A helical minibinder against a bacterial restriction endonuclease domain-containing protein

The surface covered by the binder on this bacterial restriction endonuclease domain-containing protein consisted mostly of loops, with many acidic side chains, exposed backbone and a few hydrophobic residues.

Target sequence: MKFRPVSGVPRLESTPLAEISIRDTSVVVELDDENDKRIRLVFDPRQAIRVTTSDCFILPSDLTIIPQVVVEVLESEWIAELRSNLRKIDAGADFMDRAHHYLIPLQDDFLEVVAWGVRIEDIATSV

Starting binder, 80 residues: MTKKEKVIELNAKRVERIAEKLKNPEGISLQSVFLGINAVEDRMRQLKKVVGLDNPRARAIYDNFEKILKRLEEILEKKQ

Co-folded model of the target and the binder:
């Protein structure tokens, strides 16, 4: 499994206290960055989402620490599977060609999202 | 729930989960031990930074993480 850091997304706090929601065509993730600033990541349009406990997630065997960055999974087998499924239903559809496979380390879990892109929003803090 | 309360409750659950895994140390891979040591250290730092060790619950959880860390280090030595 090969990864590339997602440009423009800050490093995450090691325990980011994530809240995940599905809204229309997006996945919205609110969490702490490395400076304890609460941020919102919006993955849109979303094609797939899965959450796996860290105990069940297979990592490269040489890792001794998990980098706290949002990454793109390169040459994603999951995207290949989804594209194949789409082509069986609609042979002319090509929108999976724009899809990216994102991996978000949440310490106790790994969140994965397949979407065309991700953007960051600052959150106004209510007191 | 406040951020301090969230961090306390989350880490109380984490202590229980890790302790359960450590009942069968022979089934834990060397990679899992290394990753576990780093995770426990992060959790101890989070408790100290976010809550503070003058809070009795945070102190109790922190002390349990210290015991877990020592246990992981012992397991690491046996596997190397």
């Amino acid at each position: 499994m090969k990864f590339r850091p997602v440009s423009g997304v800050p490093r995450l706090e090691s325990t980011p206290l994530a809240e995940i929601s599905i809204r229309d065509t997006s996945v919205v993730v609110e969490l702490d960055d490395e400076n304890d600033k609460r941020i919102r990541l919006v993955f849109d349009p979303r094609q797939a989402i899965r959450v796996t406990t860290s105990d069940c997630f297979i990592l490269p065997s040489d890792l001794t620490i998990i980098p706290q960055v949002v990454v793109e999974v390169l040459e994603s087998e999951w995207i290949a599977e989804l594209r194949s499924n789409l082509r069986k239903i609609d042979a002319g559809a090509d929108f999976m060609d724009r899809a990216h496979h994102y991996l978000i380390p949440l310490q106790d879990d790994f969140l994965e999202v397949v979407a065309w892109g991700v953007r960051i929003e600052d959150i106004a803090t209510s007191v | 729930m406040t951020k301090k309360e969230k961090v306390i409750e989350l880490n109380a659950k984490r202590v229980e989960r890790i302790a359960e895994k450590l009942k069968n140390p022979e089934g834990i891979s060397l990679q899992s031990v290394f990753l576990g040591i780093n995770a426990v250290e992060d959790r101890m730092r989070q408790l100290k930074k976010v809550v503070g060790l003058d809070n009795p619950r945070a102190r109790a959880i922190y002390d349990n993480f210290e015991k877990i860390l020592k246990r992981l280090e012992e397991i690491l030595e046996k596997k190397q």

All structures and binding outcomes here were computed, and none was measured in an assay. A script chose the swaps, always in the binder, and each mutant was made from and compared with the incumbent, the best design so far.

1. Lys6→Arg + Ser32→Arg changed a first-helix lysine paired with target Glu19 and a second-helix serine with no lasting contact. Predicted affinity came out ahead of the start, and the mutant became the incumbent. Arg6 kept the salt bridge and reached target Leu17 and the Ala18 backbone, though near the like-charged target Arg38. Arg32 hydrogen-bonded to the target backbone at Ser54 and Phe57 and rested against Asp55. Either arginine's added hydrogen bonding could have helped.

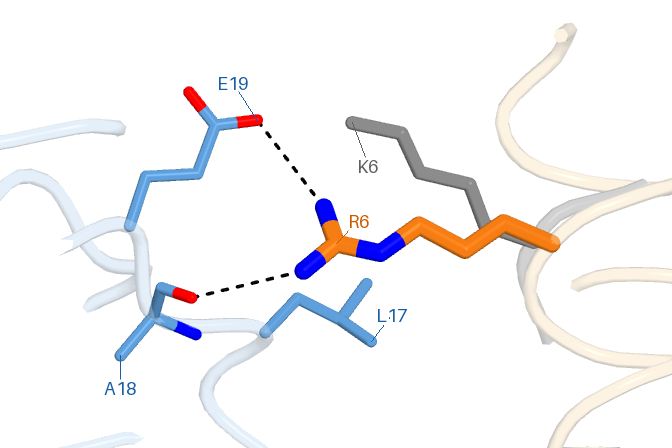
Lys6→Arg, old side chain gray and new orange, with target Leu17, Ala18 and Glu19 in blue. Here and below, any dashes link polar atoms that lie close in one sampled model; a bond that most other predictions lack is treated as absent in the text.

2. Ala39→Lys + Gln46→His altered the second helix, where alanine grazed target Gln107 and glutamine hydrogen-bonded to target Thr15. In silico, the pair sharply lowered affinity. No reliable pose emerged. Lysine may have been too bulky, but neither swap was isolated.

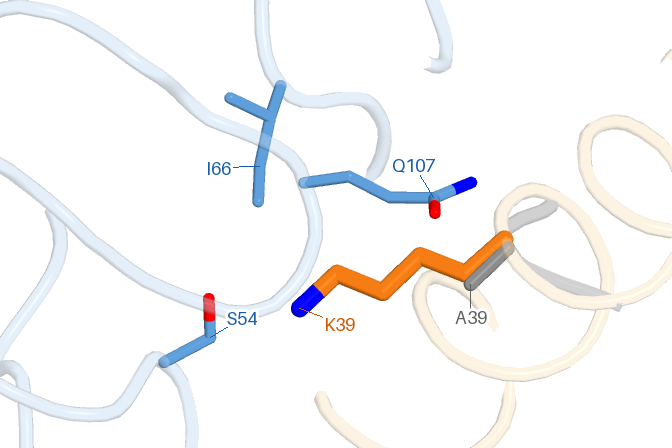
Ala39→Lys, overlaid on the incumbent's pose, with target Ser54, Ile66 and Gln107.

3. Leu10→His replaced a first-helix residue that brushed target Leu17. The swap was predicted to disfavor complex formation. Histidine lay against target Leu17 and hydrogen-bonded to Asp108, but binder Arg6 lost its backbone bond to target Ala18, a cost that perhaps outweighed the gains.

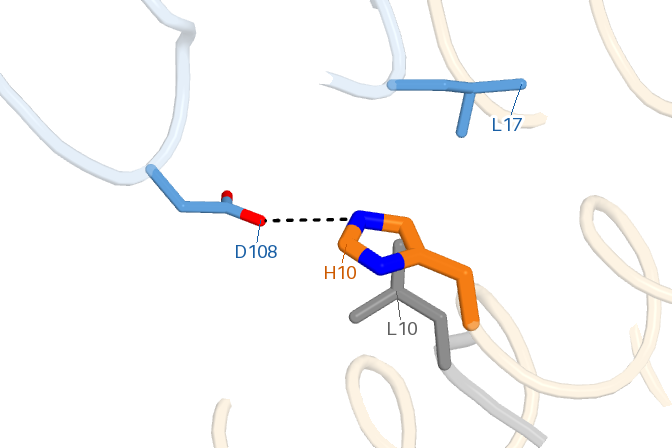
Leu10→His with target Leu17 and Asp108.

4. Phe34→Ser + Gln46→Leu changed second-helix residues touching target Thr64 and Thr15, respectively. The pair left a weaker predicted binder. Both replacements still met their partners, but the hydrogen bond to Thr15 disappeared. That loss, or the missing aromatic ring, could have been responsible.

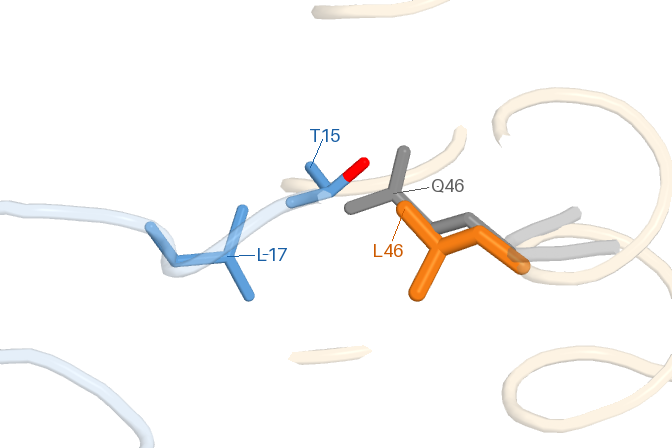
Gln46→Leu with target Thr15 and Leu17.

5. Leu35→Tyr + Lys49→Asn replaced a second-helix leucine nestled against target Thr64, Ile65 and Ile66, and a lysine paired with target Asp36. The computed effect on binding was severely detrimental. The complex could not be modelled with confidence; crowding by tyrosine and loss of charge were both plausible causes.

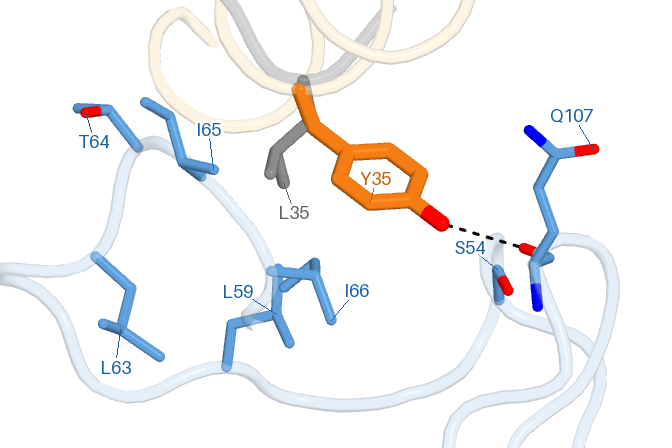
Leu35→Tyr with target Thr64, Ile65 and Ile66.

6. Arg32→Thr + Asp54→Glu removed the arginine bonded to the target backbone at Ser54 and Phe57, and lengthened a binder loop residue with no regular partner. The pair was predicted to be strongly destabilizing for binding. Its placement was uncertain, though threonine was probably too short to replace arginine's bonds.

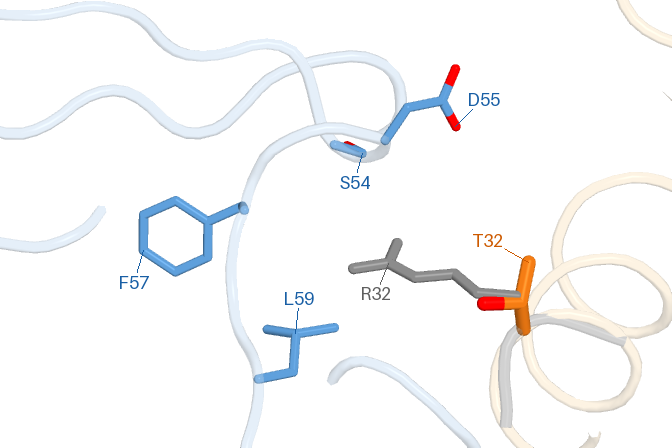
Arg32→Thr, overlaid on the incumbent's pose, with target Ser54, Asp55 and Phe57.

7. Arg32→Asn + Phe34→Val changed the same arginine and the ring resting on target Thr64. Predicted affinity came out far behind the incumbent's. Valine still touched Thr64, whereas asparagine held no lasting contact. This suggested a need for reach at binder position 32, although the smaller valine might also have contributed.

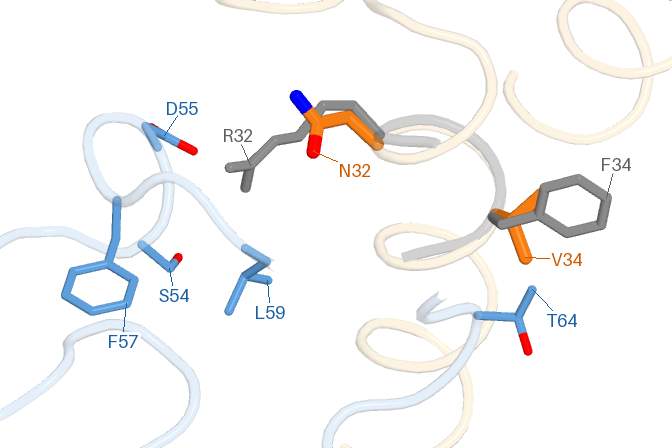
Arg32→Asn + Phe34→Val with target Ser54, Phe57 and Thr64.

8. Lys3→Phe + Gln46→Arg replaced a first-helix lysine that touched target Leu17 and paired with target Asp32, and the glutamine on target Thr15. In silico, affinity fell steeply. Without a dependable pose, loss of the salt bridge could not be distinguished from a poor fit of arginine.

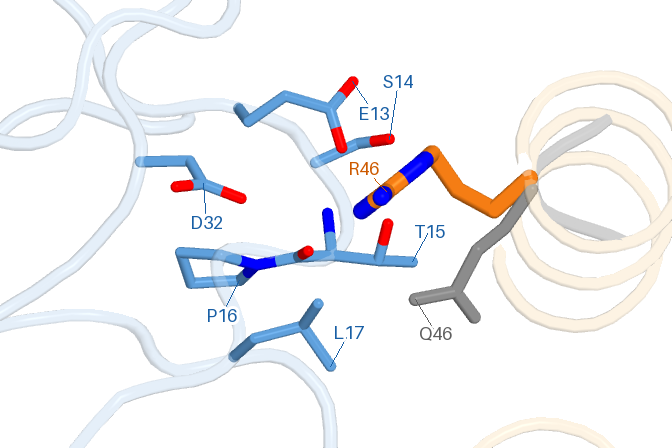
Gln46→Arg, overlaid on the incumbent's pose, with target Glu13, Thr15 and Leu17.

9. Gln31→Ser + Asn38→Asp altered two second-helix amides bonded to the target backbone, the first at Pro60 and Leu63, the second at Thr64. The pair was expected to strongly disfavor complex formation. No trustworthy arrangement was found. Serine's shortness or aspartate's lack of a hydrogen-bond donor could have loosened this loop's attachment.

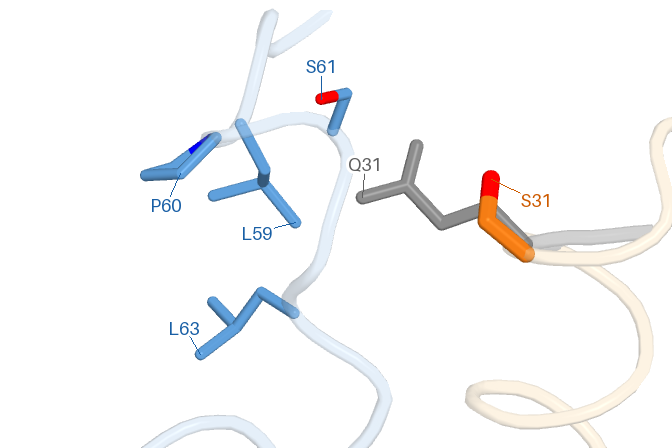
Gln31→Ser, overlaid on the incumbent's pose, with target Pro60, Ser61 and Leu63.

10. Gln31→Ile changed only that glutamine, which also lay against target Ser61. It left a much weaker predicted binder, with no settled pose. Isoleucine's branched, nonpolar side chain presumably could not satisfy the backbone groups that the amide had engaged.

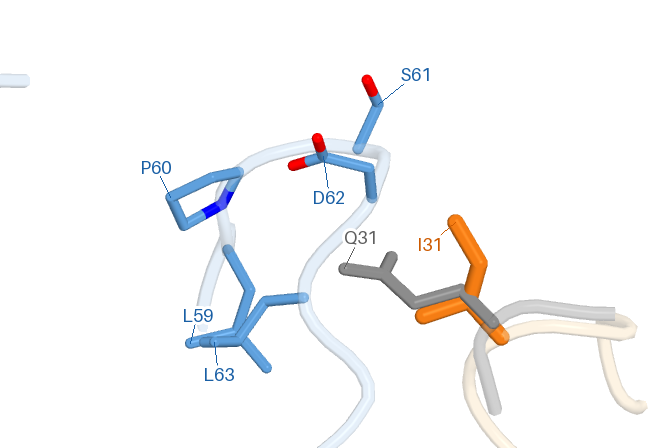
Gln31→Ile with target Pro60, Ser61 and Leu63.

11. Leu10→His + Gln46→His replaced the leucine grazing target Leu17 and the glutamine bonded to target Thr15. The computed effect on binding was favorable, and this mutant became the incumbent. His46 packed against target Glu13 and Thr15, His10 made only glancing contacts, and binder Arg14 settled against target Asp108. Since Leu10→His alone had fared worse, His46 appeared to supply the benefit in this pairing, perhaps through the fit of its ring.

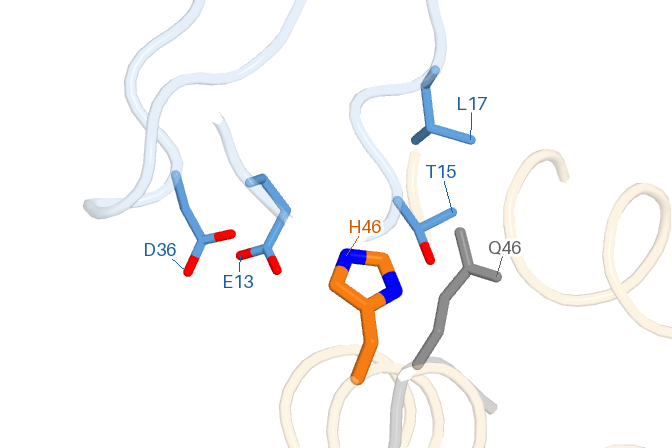
Gln46→His with target Glu13, Thr15 and Asp36.

12. Lys21→His + Lys49→Arg changed a first-helix lysine paired with target Asp55 and the lysine now bridging target Glu13 and Asp36. The computed verdict was that the pair destabilized binding. Arg49 kept both bridges, but His21 offered only a hydrogen bond, and binder Lys3 slipped off target Leu17. The lost charge pairing was a likely cost.

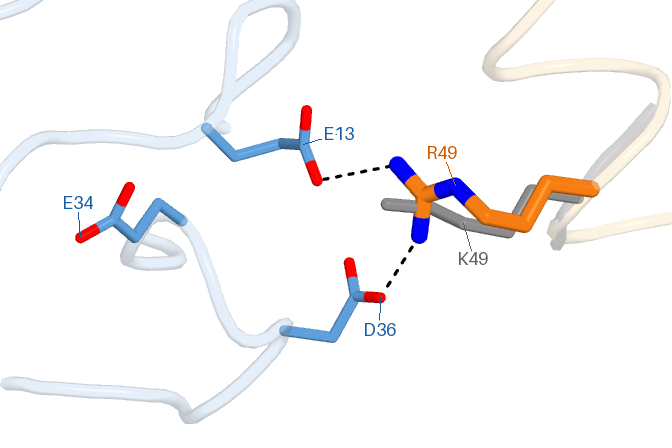
Lys49→Arg with target Glu13, Glu34 and Asp36.

13. Arg32→Ser + Gly36→Asn removed the arginine holding target Ser54 and Phe57 and enlarged a second-helix glycine with no persistent contact. Predicted affinity came out far behind, and the pose was unresolved. The starting binder had docked with Ser32, so asparagine's bulk may have compounded the loss of the backbone bonds.

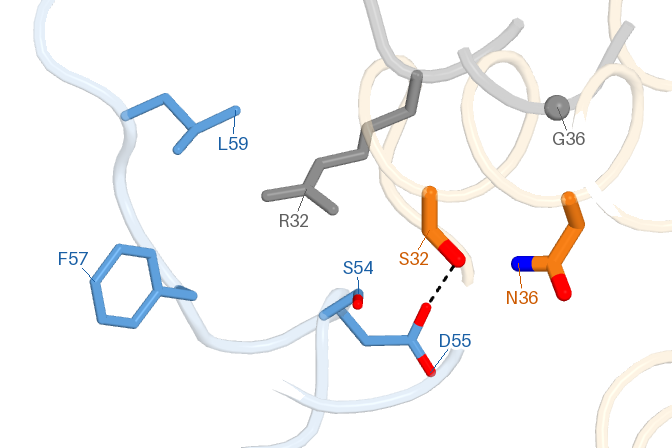
Arg32→Ser + Gly36→Asn with target Ser54, Asp55 and Phe57.

14. Arg17→Lys + Arg32→Lys replaced a first-helix arginine engaging target Thr53 and Asp55, and the arginine at target Ser54 and Phe57. In silico, the pair lowered affinity. Lys32 preserved the backbone bonds, but Lys17 disengaged and binder Lys3 left target Leu17. Positive charge alone apparently did not suffice, most visibly at binder position 17.

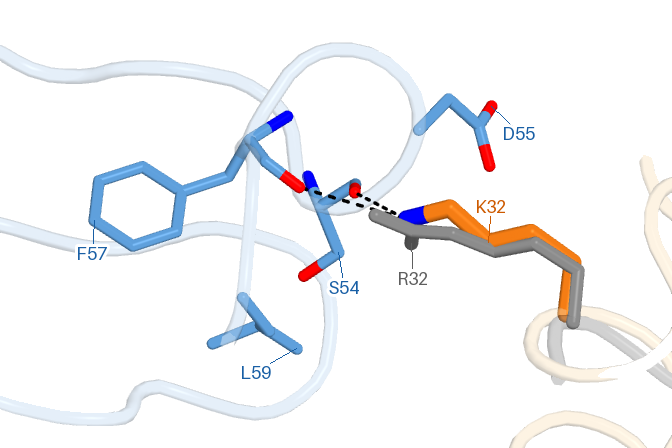
Arg32→Lys with target Ser54, Asp55 and Phe57.

15. Gln31→Ile, now in the incumbent carrying both histidines, again removed the amide bonded to target Pro60 and Leu63. It was predicted to disfavor complex formation heavily. Once more no credible pose resulted, supporting the inference that this loop needed a polar partner.

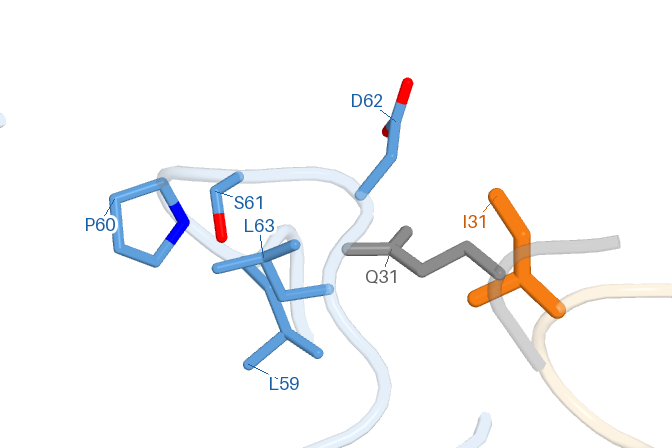
Gln31→Ile with target Leu59 through Leu63.

16. Arg43→Asn shortened a second-helix residue that hydrogen-bonded to target Gln107 and paired with target Asp108. It left a stronger predicted binder, which became the incumbent. Asn43 only skimmed the surface, and binder Lys21 lost its packing against target Asp55. However, binder His10 gained packing with target Thr15 and a hydrogen bond to target Gln107, which binder Arg14 now also touched. The smaller residue may have let its neighbors fit better.

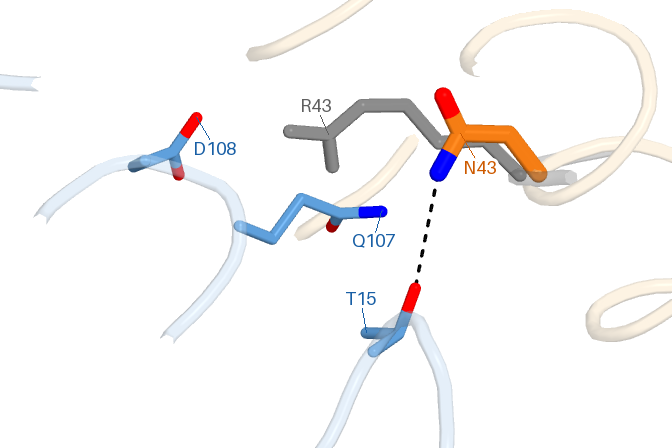
Arg43→Asn with target Thr15, Gln107 and Asp108.

17. Gln31→Arg + Phe34→Met changed the glutamine bonded to target Pro60 and Leu63 and the ring on target Thr64. The computed effect on binding was highly detrimental. Arg31 kept those bonds and added one to target Ser61, Met34 still met Thr64, and binder Arg32 shifted a backbone bond from target Phe57 to Asp55. The contacts did not explain so large a decline.

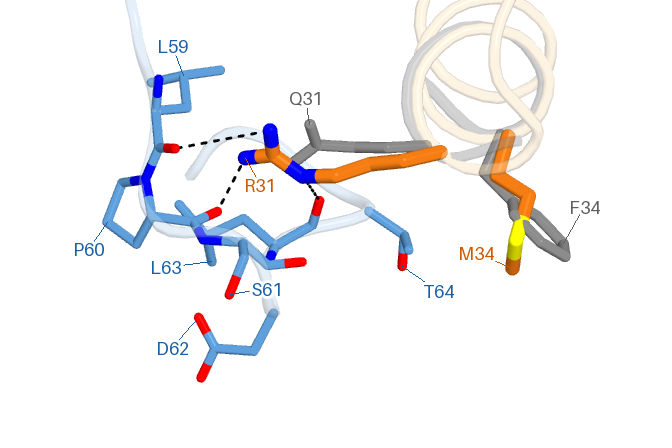
Gln31→Arg + Phe34→Met with target Leu59 through Thr64.

18. Lys21→Pro + Leu35→Gln replaced the lysine paired with target Asp55 and the leucine against target Thr64, Ile65 and Ile66. The computed verdict was a major destabilization of binding. Pro21 made no sustained contact. Gln35 bonded to the backbone of target Leu63, but both it and binder Asn38 lost touch with target Ile65. Lost charge, helix distortion by proline and poorer hydrophobic packing could each have contributed.

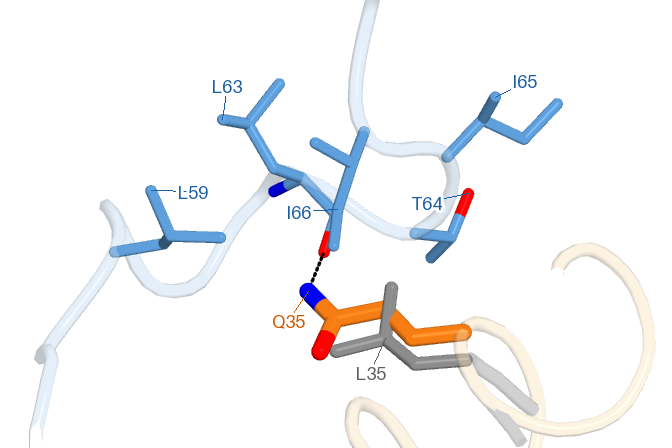
Leu35→Gln with target Leu63, Thr64, Ile65 and Ile66.

The best design was mutant 16, carrying Lys6→Arg + Leu10→His + Ser32→Arg + Arg43→Asn + Gln46→His. Its predicted binding was far better than the start's, and its interface was modelled with confidence.

Final sequence: MTKKERVIEHNAKRVERIAEKLKNPEGISLQRVFLGINAVEDNMRHLKKVVGLDNPRARAIYDNFEKILKRLEEILEKKQ

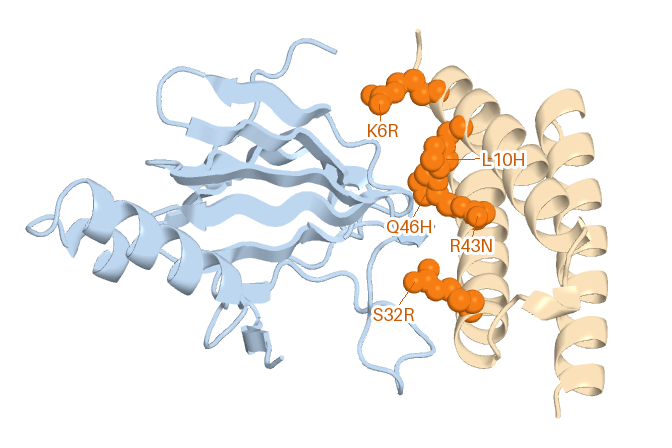
The final complex, target pale blue and binder pale orange, with side chains that differ from the start as orange spheres.

The predictions favored a binder that met this acidic surface with well-placed positive charges: Lys3 at target Asp32 and Asp36, Arg6 at target Glu19, Arg14 and Arg17 at target Asp108, Lys21 at target Asp55, and Arg45 and Lys49 at target Glu13. Exposed target backbone was best served by hydrogen-bond donors, namely the binder's Gln31, Asn38 and long Arg32. Beside them, hydrophobic Phe34 and Leu35 covered target Thr64 through Ile66. Most of these preferences rested on paired swaps or modelled contacts, while single swaps supported binder Gln31 and the compact Asn43, the latter despite a lost salt bridge. Binder His10 was favored only when accompanied by His46.

The predictions argued against isoleucine at binder position 31 and, less separably, against short side chains at 32, replacing Phe34 or Leu35, and removing the charge at 3, 21 or 49.